Biochemist: The target is a glutaredoxin domain-containing protein from Macrostomum lignano: MTYTQGYVEKKIRHRKVVLFEKSSVPSCKQCRVILESYGLNKDRQGVFETVNIEARTDCSQLEDYLLTKTLFDRREVPHLFVDGRHIGGEFEIKRFHESGELKEIFRKSGITGLA

The starting minibinder is: NPEIERALARHEAVKRRFRRPAEEYYALYARLEALSREYYAAYGLPAEGQPLYIPPEDRAEFRRLSRIEGAFFRFQRRTAARLRRLRAQ

Structural biologist: Every structure and outcome here is a computed prediction, with no laboratory measurement behind it.

Biochemist: Would a binder with A80Q and R87H outcompete the starting design?

Structural biologist: No, it is predicted to lose. In binder helix 2, A80 grazes target T68 and L71, while R87 hydrogen-bonds to the target's L71 backbone and rests against D73. The variant has no reliable placement. Glutamine may crowd the site, or histidine may lack arginine's reach.

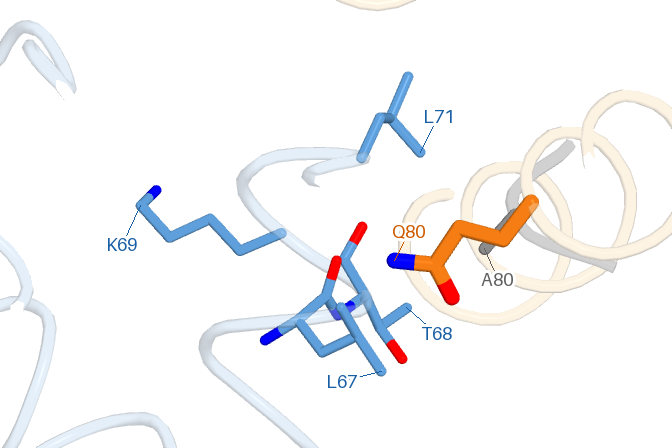
A80Q overlaid on the parent's pose near target L67, T68, K69 and L71, with the old side chain gray, the new orange and the target blue. Here and below, any dashes link polar atoms that lie close in one sampled model; the text goes by what most predictions agree on, which may be fewer bonds.

Biochemist: Tell me plainly whether Y26S with E33Q helps or harms binding.

Structural biologist: It harms predicted binding. In binder helix 1, Y26 lies against target E9 and R13, and E33 forms a salt bridge with target K10. The new contacts are uncertain, but losing the ring, the charge or both could be responsible.

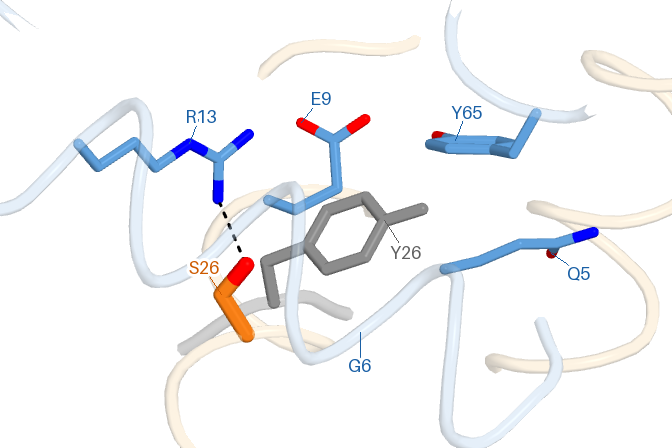
Y26S beside target Q5, G6, E9, R13 and Y65.

Biochemist: Is E5R with E48G neutral for binding?

Structural biologist: No, it is modelled as detrimental. Neither binder E5, in helix 1, nor E48, in a loop, touches the target consistently, so the contacts don't explain this.

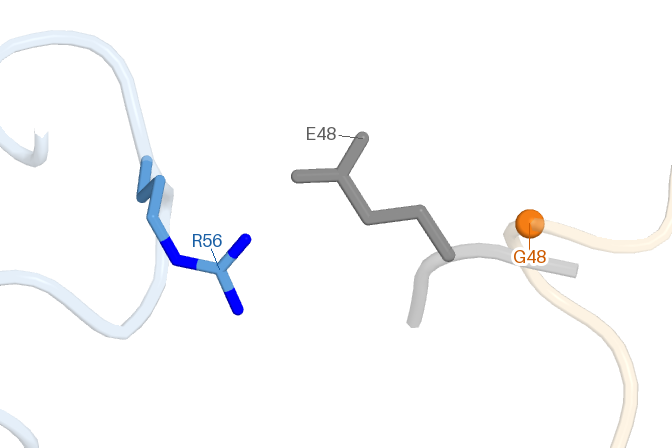
E48G on the parent's pose, with target R56.

Biochemist: Is F73I with Q76N expected to enhance or reduce affinity?

Structural biologist: Expected to reduce it. In binder helix 2, F73 sits against target Y65 and T68, and Q76 hydrogen-bonds to the target's K69 backbone. The variant's pose is unresolved, but isoleucine lacks the flat aromatic face, and asparagine may hold its amide too far away.

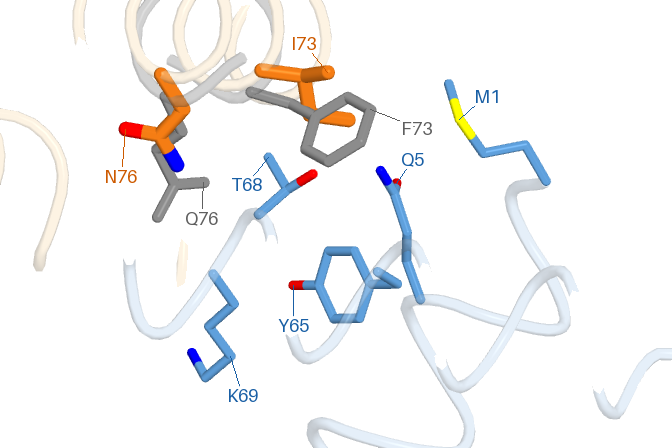
F73I and Q76N on the parent's pose, near target Y65, T68 and K69.

Biochemist: After H11F and Y40L, does the binder bind more or less avidly?

Structural biologist: Less avidly, the prediction suggests. Both sit in binder helix 1, where H11 touches target L71 and Y40 has no regular partner on the target. Phenylalanine often suits a leucine neighbour, but no dependable pose emerges, and the cause is unclear.

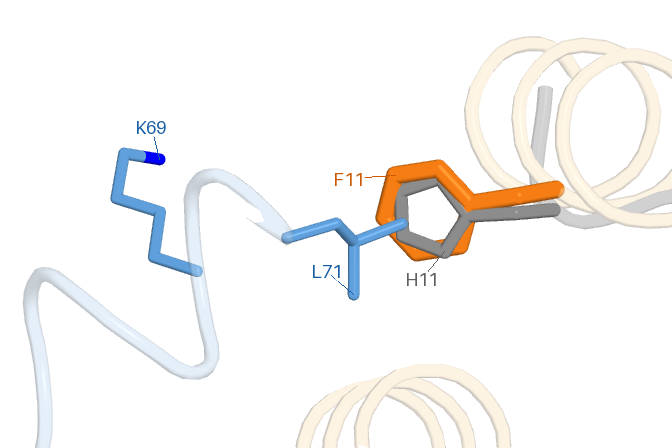
H11F beside target K69 and L71.

Biochemist: Would the L8V, F73L variant outcompete the parent?

Structural biologist: No, it is expected to lose. Binder L8, in helix 1, meets target L71, while binder F73 covers target Y65 and T68. Both replacements are hydrophobic but smaller, so they may leave gaps.

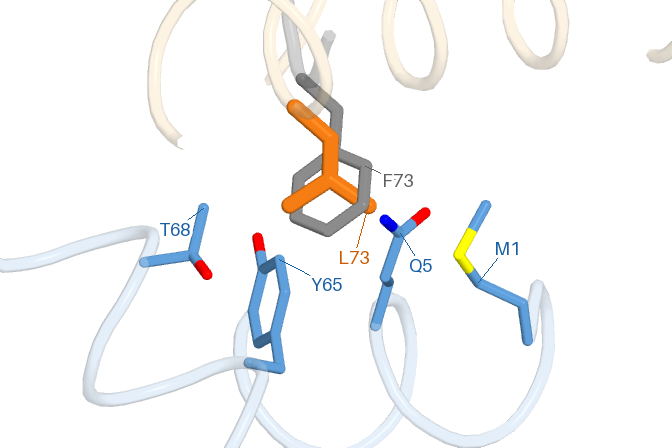
F73L on the parent's pose, near target Y65 and T68.

Biochemist: Do L52F and Y53H together help or harm?

Structural biologist: They harm modelled binding. These binder loop residues make no lasting target contact in the parent, so the interface offers no explanation.

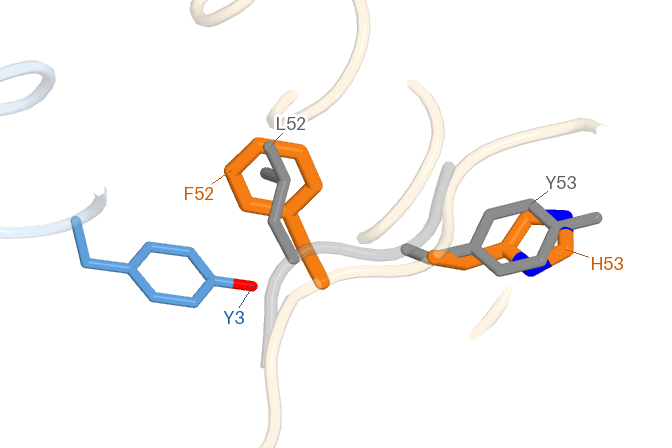
L52F and Y53H on the parent's pose, with target Y3.

Biochemist: Is P51I with L83W neutral?

Structural biologist: No, it is predicted to be detrimental. Binder L83, in helix 2, nestles against target L71, where tryptophan may be too bulky. Binder P51 has no stable target contact, though replacing proline could loosen its loop. The variant's placement is too uncertain to tell.

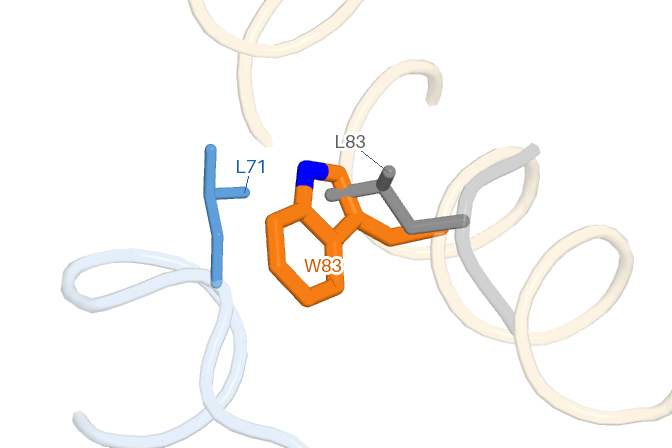
L83W on the parent's pose, beside target L71.

Biochemist: Should L52K with R87M raise or lower affinity?

Structural biologist: It is expected to lower it, so the starting design remains the parent. Methionine's side chain cannot donate binder R87's hydrogen bond to the target's L71 backbone. That is a plausible cause, although the loop change may contribute.

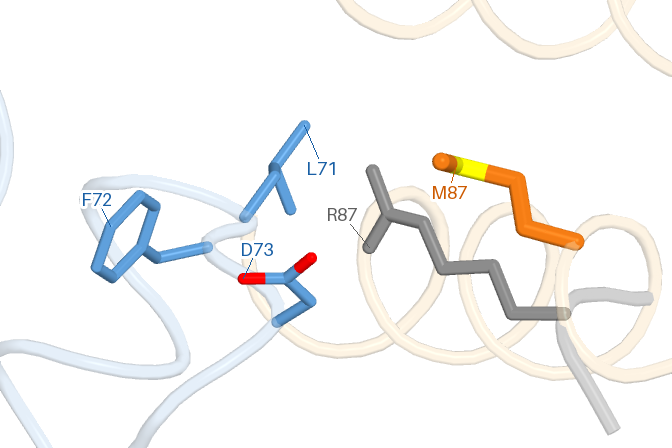
R87M on the parent's pose, near target L71, F72 and D73.

Biochemist: With A22S and Y43R, is binding more or less avid?

Structural biologist: Far more avid, by prediction, and this variant becomes the parent. Both changes are in binder helix 1. A22 has no persistent target contact, whereas S22 just brushes target R13. Binder position 43 engages the target steadily neither before nor after, and binder E33 loses its close packing with target K10. A small hydroxyl may suit the arginine's polar surroundings, but these contacts don't explain so large a gain, and neither change can take sole credit.

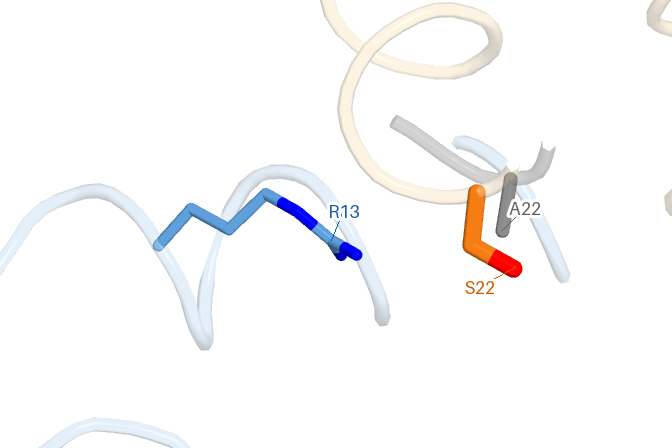
A22S beside target R13.

Biochemist: Would S22T with E24R outcompete this new parent?

Structural biologist: No, it is predicted to lose badly, with no trustworthy pose. Threonine adds a methyl where binder S22 skims target R13. Binder E24, also in helix 1, has no regular target contact, but reversing its charge could make this stretch less welcoming to that arginine.

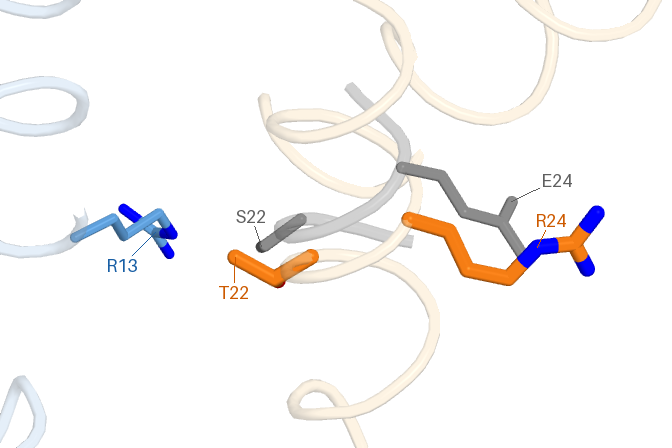
S22T and E24R with target R13.

Biochemist: Plainly, does E69M with Q76S help or harm?

Structural biologist: It greatly harms computed binding. In binder helix 2, E69 only grazes target M1, while Q76 bonds to the target's K69 backbone. Serine may be too short for that bond, as asparagine may be, though neither is tested alone.

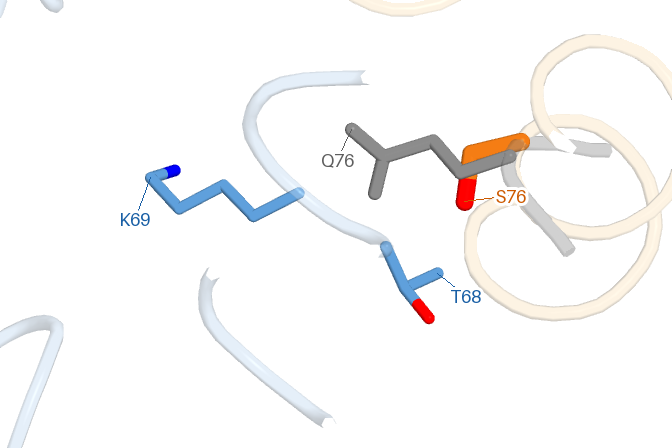
Q76S on the parent's pose, near target T68 and K69.

Biochemist: Is L8E with Y26F neutral as far as binding goes?

Structural biologist: No, it is modelled as strongly detrimental. Binder L8 gives way to a charge beside hydrophobic target L71, probably a poor match. Binder Y26, which in this parent contacts target M1, E9 and R13, loses its hydroxyl. Either could matter.

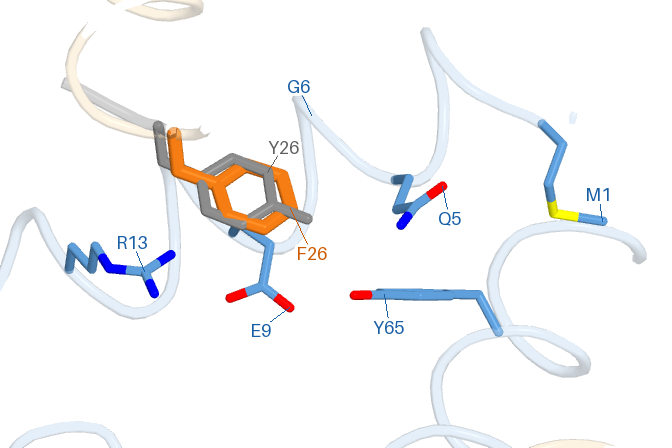
Y26F among target M1, E9, R13 and Y65.

Biochemist: Is Y26F paired with R87M affinity-enhancing or affinity-reducing?

Structural biologist: Expected to be sharply reducing. In this parent, binder R87 hydrogen-bonds to the backbones of target L71 and F72, which methionine cannot reproduce. Both variants with Y26F fare poorly, hinting that the hydroxyl matters, but each also alters another interface residue.

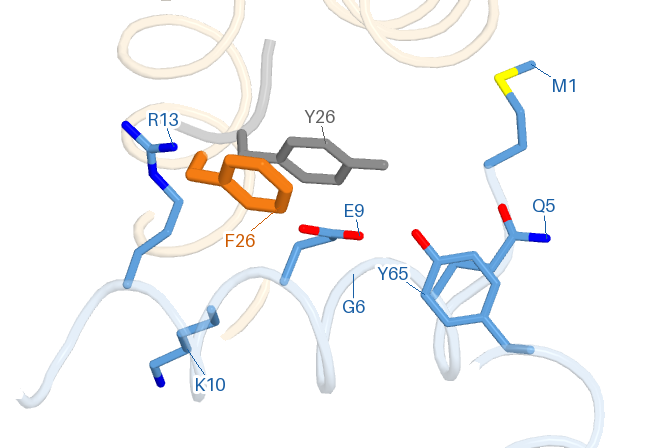
Y26F among target M1, E9, K10 and R13.

Biochemist: After E3L and R87L, does it bind more or less avidly?

Structural biologist: Much less avidly, in the prediction. Binder E3, early in helix 1, has no consistent target partner. I suspect binder position 87, where leucine offers neither side-chain hydrogen bonds to the target loop nor a positive charge beside target D73.

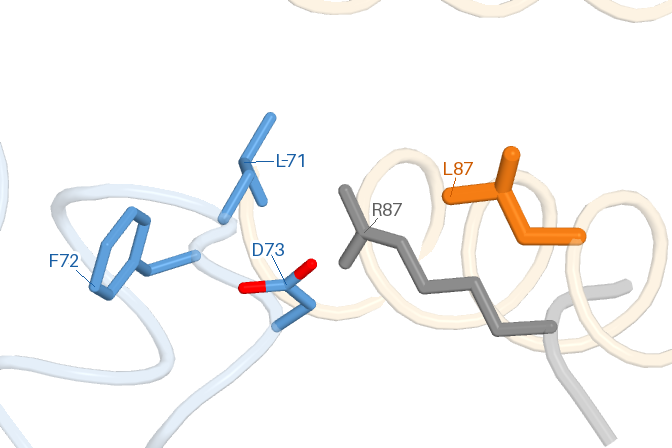
R87L on the parent's pose, near target L71, F72 and D73.

Biochemist: Would the L8Y, S66A variant outcompete the parent?

Structural biologist: Yes, it is predicted to, and both changes carry forward. Binder Y8 keeps leucine's contact with target L71 and adds a hydrogen bond to its backbone. In binder helix 2, S66A gives up a faint touch on target M1. The added bond is a plausible reason for the gain, but the two changes are never separated.

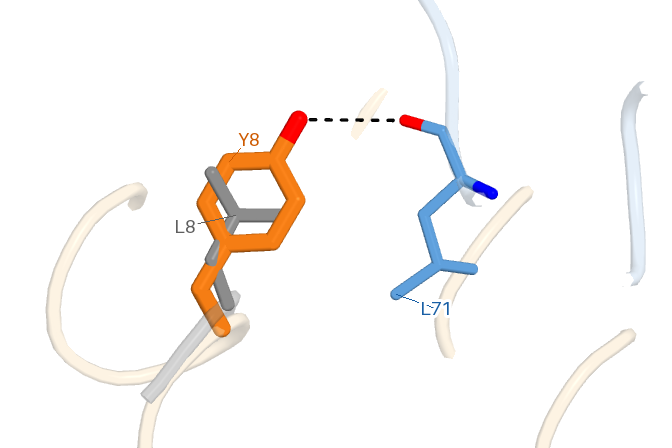
L8Y beside target L71.

Biochemist: Tell me whether Y8I with R87E helps or harms.

Structural biologist: It harms predicted binding severely, so the parent stays. Binder Y8 and R87 both hydrogen-bond to the target's L71 backbone, and neither new side chain is a donor. The variant cannot be placed reliably, but glutamate may also repel target D73.

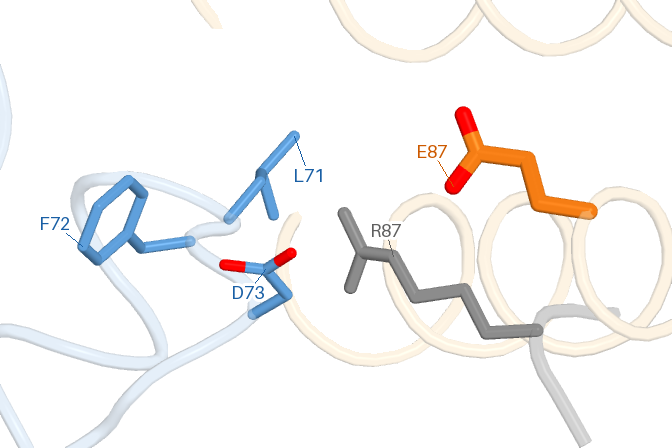
R87E on the parent's pose, near target L71, F72 and D73.

Biochemist: Which design is best overall?

Structural biologist: The one carrying L8Y, A22S, Y43R and S66A. It ranks far above the start, with a confidently predicted interface: NPEIERAYARHEAVKRRFRRPSEEYYALYARLEALSREYYAARGLPAEGQPLYIPPEDRAEFRRLARIEGAFFRFQRRTAARLRRLRAQ

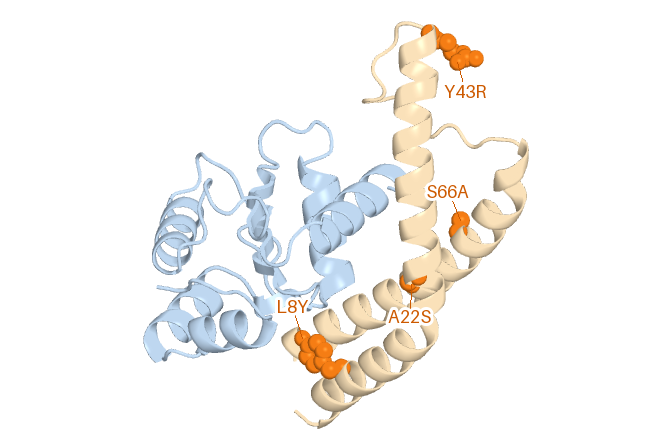
The whole complex, with the target pale blue, the binder pale orange and the side chains changed from the start as orange spheres.

Biochemist: What does this target want from a binder?

Structural biologist: The predictions favor surrounding L71, in a target loop, with binder Y8, H11, T79 and L83, while long side chains donate hydrogen bonds to the nearby backbone: binder Y8 and R87 to target L71, and binder Q76 to target K69. Next to these, an aromatic ring at binder 73 covers target Y65 and T68, with binder R77 also against T68.

Along the target's N-terminal helix, they favor tyrosines and acids. Binder Y26 lies on target E9 and R13, and binder Y29 on target G6. Binder E23 and E33 form salt bridges with target R13 and K10, respectively. Binder S22 and R43 are favored as a pair, for unclear reasons.

On the binder, the predictions argue against replacing R87, shortening Q76, removing the ring at 73, altering Y26, putting a much bulkier residue at 83, or using an acidic or beta-branched one at 8. Those cautions are inferred from paired changes, and even positions without steady target contacts cannot be assumed free to vary.